# Antibody Fv design against a Clostridium sardiniense BRCT domain-containing protein

A glutamate on a helix stands out in a site otherwise rich in lysine and arginine. It belongs to the target, the BRCT domain-containing protein from Clostridium sardiniense, of which the sequence below may be a single domain. The binder is an antibody Fv.

Target: MENNICKNIFDGKVIVFTGTMRESISKMREIAVNYGAKTPKAVSTRTNLVVVGKNPGKKLTKARELRIDVISEDEFWEKLSL

Starting design: VH: DVQLQESGPSLVKPSQTLSLTCSVTGDSGSFVVQSWIRKFPGNRLEYMGFVLFDGNTGYNPSLKSRISITRDTSKNQYYLDLNSVTTEDTATYYCANLAEGYWGQGTLVTVSA VL: DIVLTQSPATLSVTPGNSVSLSCRASQSVDDSLHWYQQKSHESPRLLIKYADERASGIPSRFSGSGSGTDFTLSINSVETEDFGMYFCQQREKPIRTFGGGTKLEIK

Modelled complex:
């Protein structure tokens, strides 16, 4: 029986969520944290990944200016093998 | 509405395994993270661990050799086993969905000879 | 693990006055700090999410501030129903930790 912390799929990753998703942003942040991510609200030069839903607004623009990887909500779930 | 309800023994003897069940009813949408927390006499809270929707777990290192958290998605139930208990494990035990802020009512478990 | 230190341990206040409760983290948790209230014989109630966001249904007299290592919960014009325990919780790491609590009691 394993007593260790969950898989570290996102260990060391700084992930920002933006836009309207099927799951709430709070829930998405919770999942990401449990897989090792940090989930600040703002996009910065430390951000590794931006997950976008519908109508993502200024955070997507900032991500593109900073050349940060952008994925969809569906791609986020795919990374979790879901 | 979502409701969480803890159930199990209220009295456990030292060296035994404490086993609790969390039953979830109401809106049975995706519960992505289910947690167990306990409150000791004197109002100290301790996060015990979690289980994710995919079955992966994470445990407080202070408990890692004694704790197991599992789930049965067909029953919408979540389980806590804490092995080799001592009187220091006397606490009120809660199951919770912390992402959405839902907590059970808590169940007091006393460990005594 | 991230240690959260709450102060004061007990805070006595006359209803109508305002108070501030402190939570300090042993390392940065950015904005990943929640505040809970727990009254006698009740389960914890989420007050503030991510340092400064009031949870649904929480009165505007509750507010949170801070980031990094220093956080404050403010209660303006304390009401009699506000007495009880207050806990901070970090969510920066998968294994959350709680502060030791502040007891808010009537003066």
């Amino acid at each position: 029986m394993e007593n260790n912390i969950c898989k570290n799929i996102f260990d060391g990753k700084v992930i920002v969520f933006t836009g309207t998703m099927r799951e709430s942003i709070s829930k998405m942040r919770e999942i990401a944290v449990n897989y090792g991510a940090k989930t600040p609200k703002a996009v910065s030069t430390r951000t590794n990944l931006v997950v976008v839903g519908k109508n993502p607004g200024k955070k997507l623009t900032k991500a593109r200016e900073l050349r940060i990887d952008v994925i969809s909500e569906d791609e986020f779930w795919e990374k979790l093998s879901l | 509405d979502v409701q969480l309800q803890e159930s199990g023994p209220s009295l456990v003897k030292p060296s035994q395994t404490l086993s609790l069940t969390c039953s979830v009813t109401g809106d049975s949408g995706s519960f992505v993270v289910q947690s167990w927390i306990r409150k000791f006499p004197g109002n100290r809270l301790e996060y015990m661990g979690f289980v994710l929707f995919d079955g992966n777990t994470g445990y407080n290192p202070s408990l890692k050799s004694r704790i197991s958290i599992t789930r049965d998605t067909s029953k919408n139930q979540y389980y806590l086993d804490l092995n080799s208990v001592t009187t220091e494990d006397t606490a009120t035990y809660y199951c919770a969905n912390l992402a959405e802020g839902y907590w059970g009512q808590g169940t007091l478990v006393t460990v005594s000879a | 693990d991230i240690v959260l230190t709450q102060s004061p341990a007990t805070l006595s206040v006359t209803p109508g006055n305002s108070v501030s409760l402190s939570c300090r983290a042993s390392q940065s948790v950015d904005d990943s700090l929640h505040w809970y209230q727990q009254k006698s014989h009740e389960s914890p109630r989420l007050l503030i999410k991510y340092a400064d966001e009031r949870a649904s249904g929480i009165p505007s007299r509750f507010s949170g501030s801070g980031s990094g290592t220093d956080f404050t919960l403010s209660i303006n014009s304390v009401e009699t129903e506000d007495f009880g325990m207050y806990f901070c919780q970090q969510r920066e790491k998968p294994i959350r930790t709680f502060g030791g609590g502040t007891k808010l009691e009537i003066k």

All structures and outcomes here are computed predictions, and none has been checked by experiment. Binder residues are marked HC (heavy chain) or LC (light chain), and unmarked residues are the target's. Numbering runs sequentially along each chain. Each mutant is built on and compared with the reference, the best design up to that point.

## 1. HC F50L/F53S

In CDR-H2, HC Phe50 rests against the target's Cys6 and Asn34, while HC Phe53 only grazes Ile31 and Leu80. With leucine and serine in their places, predicted binding is much weaker, and the starting design remains the reference.

The mutant cannot be placed reliably on the target. Removing both rings probably costs packing surface, but their contributions cannot be separated.

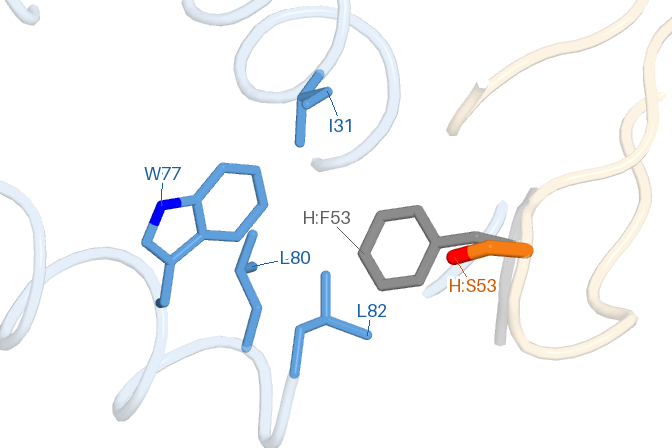
HC F53S with target Ile31, Trp77, Leu80 and Leu82, showing the old side chain in gray, the new one in orange and the target's residues in blue. Dashes in these pictures mark polar contacts in a single prediction; the text goes by what most predictions agree on, which may be fewer bonds.

## 2. HC S30N and LC S32Y/P94L

HC Ser30 in CDR-H1 hydrogen-bonds to Lys27 through its backbone, LC Ser32 in CDR-L1 brushes Arg29, and LC Pro94 in CDR-L3 lies against Ile5 and Asn34. The predicted effect of substituting all three is negative, so none is kept.

The modelled complex is too uncertain to show new contacts. Crowding by the tyrosine or a looser loop without proline could be responsible.

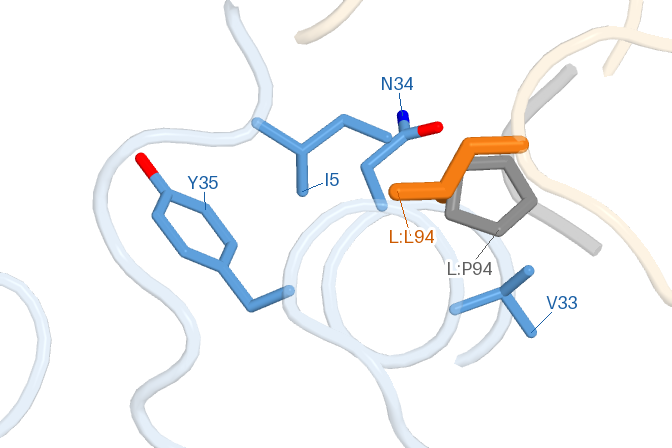
LC P94L beside target Ile5, Val33, Asn34 and Tyr35.

## 3. HC Y59S

Serine replaces HC Tyr59, a CDR-H2 residue in marginal contact with Asn3 and Asn4. Predicted binding is essentially unchanged, and the reference keeps its tyrosine.

The serine forms a hydrogen bond to Asn4. This polar contact may simply offset whatever the ring contributes near the target's N-terminus.

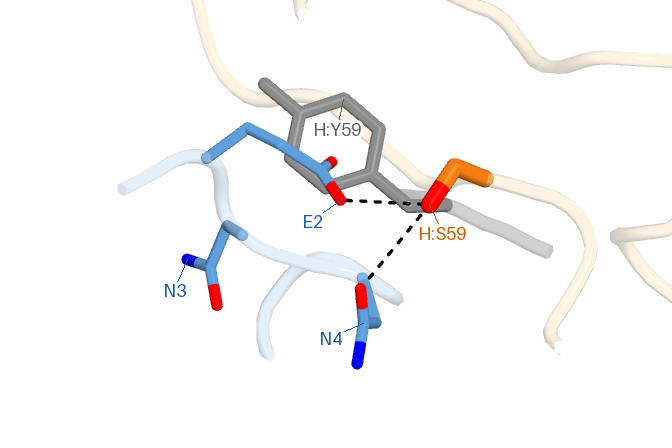
HC Y59S near target Glu2, Asn3 and Asn4.

## 4. HC A99K and LC D30Y

HC Ala99 in CDR-H3 sits against Lys27 and Glu30, and LC Asp30 in CDR-L1 just reaches Arg46. Changing them to lysine and tyrosine has a strongly negative predicted effect, and both are dropped.

No dependable binding arrangement emerges. A long cationic side chain may fit poorly beside Lys27, and removing an acid near Arg46 may also hurt, but neither substitution is tested alone.

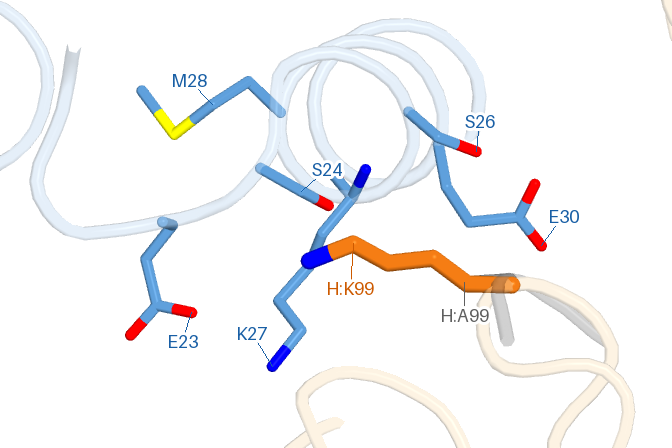
HC A99K laid onto the earlier design's pose, with target Glu23, Ser26, Lys27 and Glu30.

## 5. LC E92Y

LC Glu92 in CDR-L3 lies along Lys38 and forms a salt bridge with it. Tyrosine here makes predicted binding much stronger, and this mutant becomes the reference.

The tyrosine keeps the packing on Lys38 without the charge pair. Elsewhere, HC Glu100 gains a salt bridge to Lys27 but approaches the like-charged Glu23, and HC Thr57 loses its backbone hydrogen bond with Cys6. A ring covering the lysine's hydrocarbon stem is plausibly worth more than a salt bridge that competes with water.

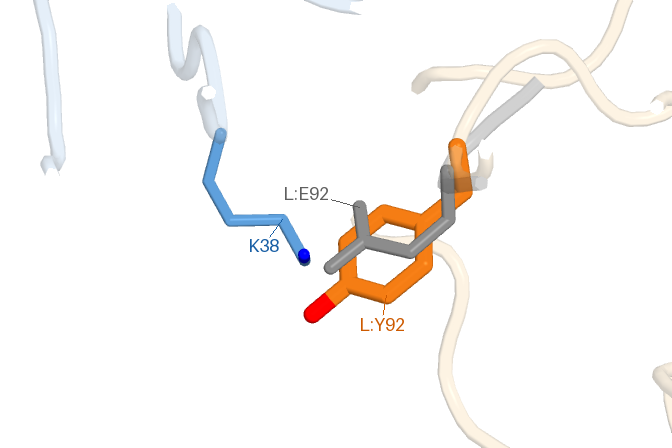
LC E92Y next to target Lys38.

## 6. HC L52F

Phenylalanine takes the place of HC Leu52, which nestles against Asn34 and Tyr35 from CDR-H2. The result is far weaker predicted binding, so leucine stays.

The mutant has no trustworthy pose from which to read contacts. The likeliest inference is that a rigid ring is too large for the space at this end of the target helix.

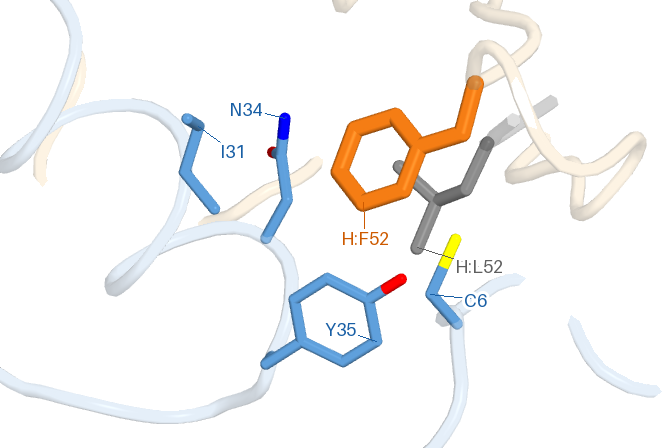
HC L52F among target Cys6, Ile31, Asn34 and Tyr35.

## 7. LC R91D

LC Arg91 in CDR-L3 packs against Glu30 and pairs with its charge. Reversing that charge with aspartate has a negative predicted effect, and the reference stands.

The aspartate makes only glancing contact with Val33. The salt bridge is gone, and an acid placed in the neighbourhood of Glu30 is probably unfavorable in itself.

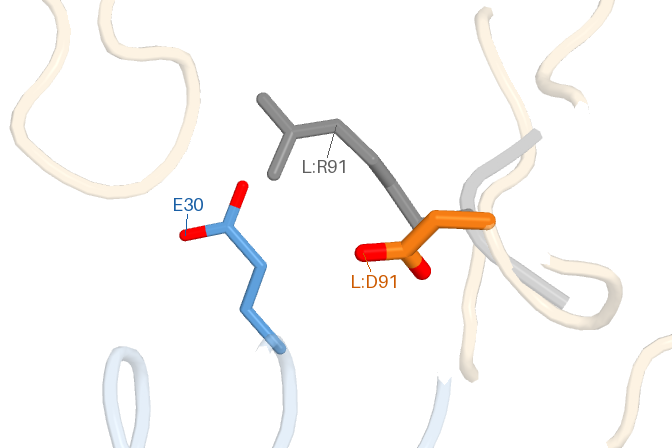
LC R91D with target Glu30.

## 8. HC L52A/N56S

Both substitutions shorten CDR-H2 side chains: HC Leu52 contacts Asn34 and Tyr35, whereas HC Asn56 has no consistent partner in the reference. Predicted binding is stronger, and the pair is carried forward.

The alanine skims Tyr35, and the serine lightly touches Cys6, Lys7 and Tyr35. HC Phe53 now packs against Tyr35 and HC Phe31 against Trp77, while the HC Ser30 backbone bonds to Lys27. Smaller residues may let their neighbours settle closer, although neither substitution can be credited individually.

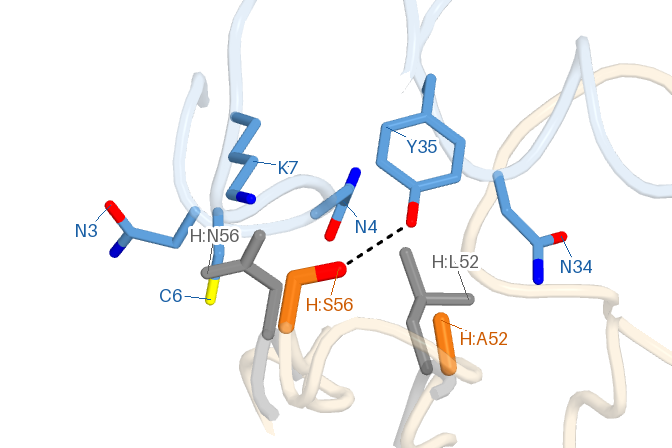
HC L52A/N56S with target Cys6, Lys7, Asn34 and Tyr35.

## 9. LC R91A

LC Arg91, still packed and salt-bridged against Glu30, is cut back to alanine. The predicted effect is positive, giving a new reference.

The alanine scarcely reaches Glu30 and Val33. HC Val32 gains packing on Ile31 and Leu82, and HC Val33 on Asn34, while the contacts just acquired by HC Ser30, HC Phe31 and HC Phe53 disappear. Since LC Arg96 also pairs with Glu30, a second arginine may cost more in crowding than it returns. This suggests that the aspartate in mutant 7 suffers from its charge more than from the missing bridge.

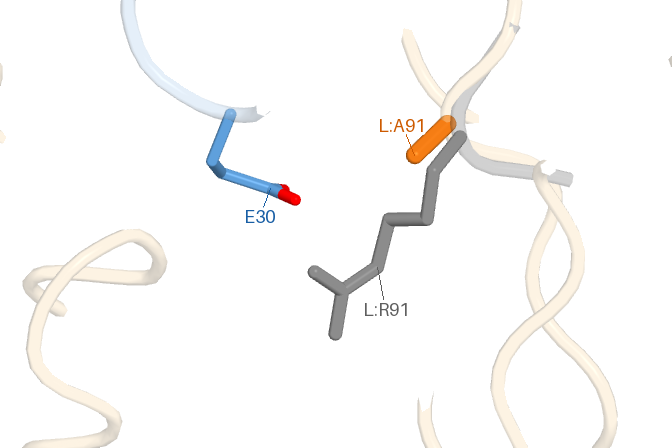
LC R91A with target Glu30.

## 10. HC A52L/E100D and LC Y50N

HC Ala52 skims Tyr35, and HC Glu100 in CDR-H3 bridges to Lys27 while lying close to Glu23. LC Tyr50 in CDR-L2 leans on Ser26 and Arg29 and hydrogen-bonds to Glu30, including its backbone. Together the substitutions strengthen predicted binding, and all three enter the reference.

The restored leucine packs against Tyr35. HC Asp100 holds the Lys27 salt bridge without the close approach to Glu23. LC Asn50 hydrogen-bonds to Arg29 and, through its backbone, to Lys41. Nearby, LC Asp30 gains contact with Pro40 and a salt bridge to Arg46, and LC Asp31 bonds to the Lys41 backbone, though some HC packing on Cys6 and Lys27 is lost. Reduced repulsion and a closer LC fit are both plausible causes.

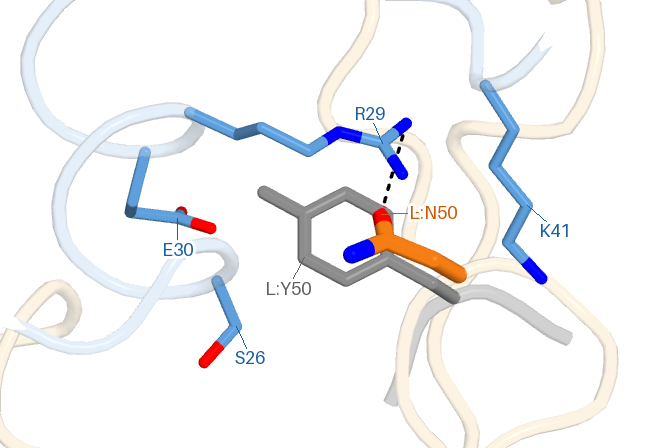
LC Y50N amid target Ser26, Arg29, Glu30 and Lys41.

## 11. LC R96V

LC Arg96 in CDR-L3 forms a salt bridge with Glu30, hydrogen-bonds to that residue's backbone and to Asn34, and rests on Val33. Predicted binding is weaker with valine, so arginine is retained.

The valine finds no stable contact. HC Val32 and HC Val33 lose packing, while HC Phe31 picks up Glu23 and Ile31. A short nonpolar side chain apparently cannot replace arginine's reach, charge and hydrogen bonding.

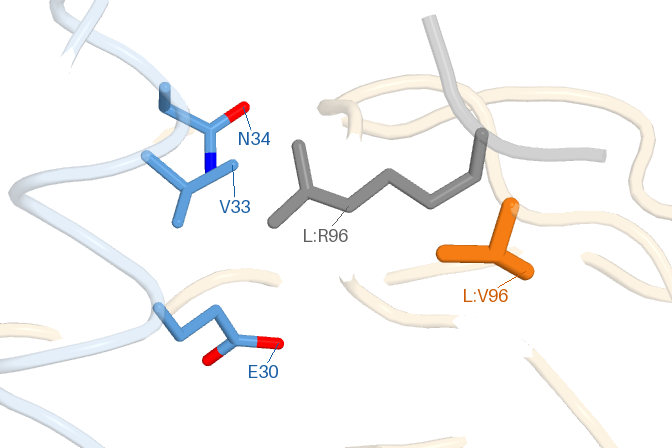
LC R96V opposite target Glu30, Val33 and Asn34.

## 12. HC D54E and LC H34R/A91W

HC Asp54 in CDR-H2 pairs with Lys7, LC His34 in CDR-L1 hydrogen-bonds to Glu30, and LC Ala91 lies at the fringe of Glu30 and Val33. Enlarging all three gives a negative predicted effect, and the mutant is set aside.

HC Glu54 trades the salt bridge for a hydrogen bond to Tyr35, LC Arg34 bridges to Glu30, and LC Trp91 covers Arg29, Glu30 and Val33. However, HC Leu98 and HC Ala99 lose their packing on Glu30, as does HC Phe50 on Asn34. The added bulk may displace useful HC contacts, though no single substitution can be blamed.

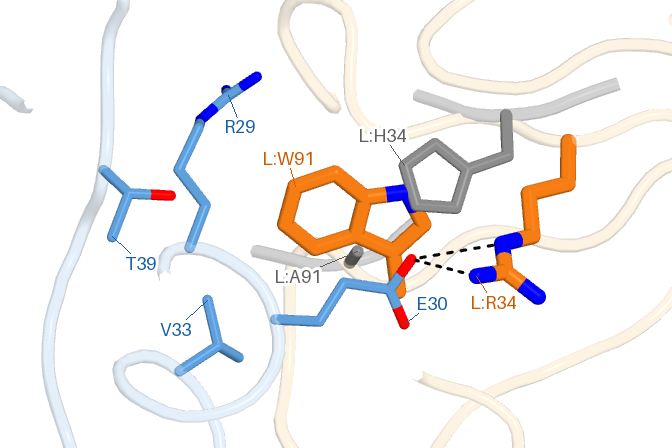
LC H34R/A91W with target Arg29, Glu30, Val33 and Thr39.

## 13. LC Y92E

LC Tyr92, which lies along Lys38 and bonds to it through the backbone, reverts to glutamate. This weakens predicted binding, and tyrosine stays.

The salt bridge to Lys38 returns, but the packing and backbone bond go, along with contacts from HC Val32 and HC Val33. As in mutant 5, covering this lysine seems more valuable than pairing with its charge.

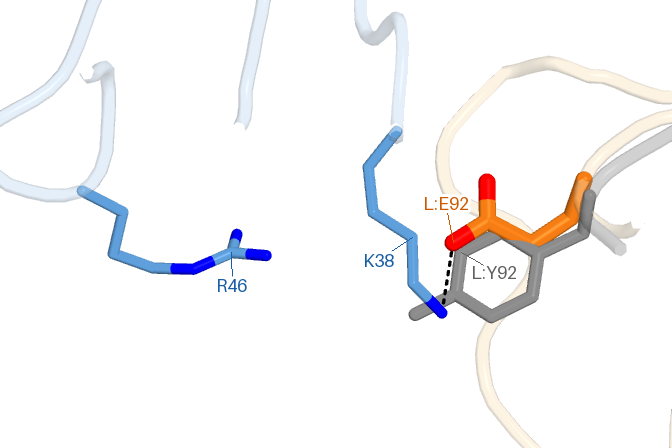
LC Y92E near target Lys38 and Arg46.

## 14. LC Y92R

The same LC Tyr92, with its packing and backbone bond to Lys38, changes to arginine. Predicted binding becomes much weaker, leaving the reference as it is.

The arginine still lies against Lys38 but brings a positive charge close to both Lys38 and Arg46. Repulsion probably explains why it fares worse than glutamate.

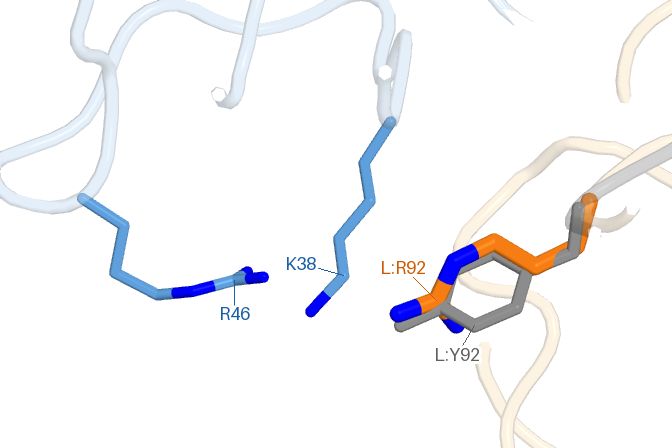
LC Y92R near target Lys38 and Arg46.

## 15. HC S56H and LC E53D

HC Ser56 grazes Lys7, and LC Glu53 in CDR-L2 both packs against Lys41 and forms a salt bridge with it. With histidine and aspartate, the predicted effect is neutral, and neither is adopted.

The histidine gains packing on Lys7, while the aspartate keeps the Lys41 bridge but loses the packing. Both positions may be tolerant, or small effects may cancel.

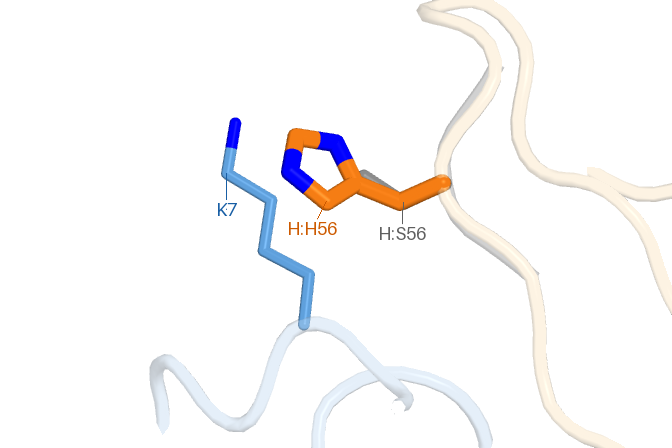
HC S56H beside target Lys7.

## The final design and what the target wants

The best design is mutant 10, whose predicted binding is much stronger than the starting design's and whose interface is modelled with confidence. Its net substitutions are HC N56S/E100D and LC Y50N/R91A/E92Y.

Final design: VH: DVQLQESGPSLVKPSQTLSLTCSVTGDSGSFVVQSWIRKFPGNRLEYMGFVLFDGSTGYNPSLKSRISITRDTSKNQYYLDLNSVTTEDTATYYCANLADGYWGQGTLVTVSA VL: DIVLTQSPATLSVTPGNSVSLSCRASQSVDDSLHWYQQKSHESPRLLIKNADERASGIPSRFSGSGSGTDFTLSINSVETEDFGMYFCQQAYKPIRTFGGGTKLEIK

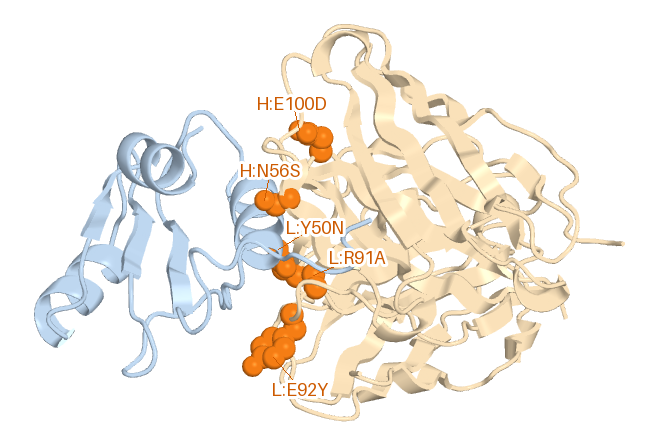
The whole final complex, with the target in pale blue, the binder in pale orange and side chains that differ from the start as orange spheres.

The predictions favor a binder that holds Glu30 and Asn34 with LC Arg96, supported at Glu30 by LC His34, with a small neutral residue at LC 91. The clearest single gain is tyrosine at LC 92, packed along Lys38.

Acids meet the other basic residues in the final model: HC Asp54 pairs with Lys7, HC Asp100 with Lys27, LC Asp31 with Arg29, LC Asp30 with Arg46, and LC Asp52 and LC Glu53 with Lys41. LC Asn50 adds hydrogen bonds, and HC Val32, HC Val33, HC Phe50, HC Leu52 and HC Ala99 supply nonpolar packing along the helix. Most of these roles are not isolated by single substitutions.

The predictions disfavor a positive charge at LC 92, an acid at LC 91, a short nonpolar residue at LC 96 and phenylalanine at HC 52. Less certainly, they also argue against extra bulk around Glu30, even where it adds contacts.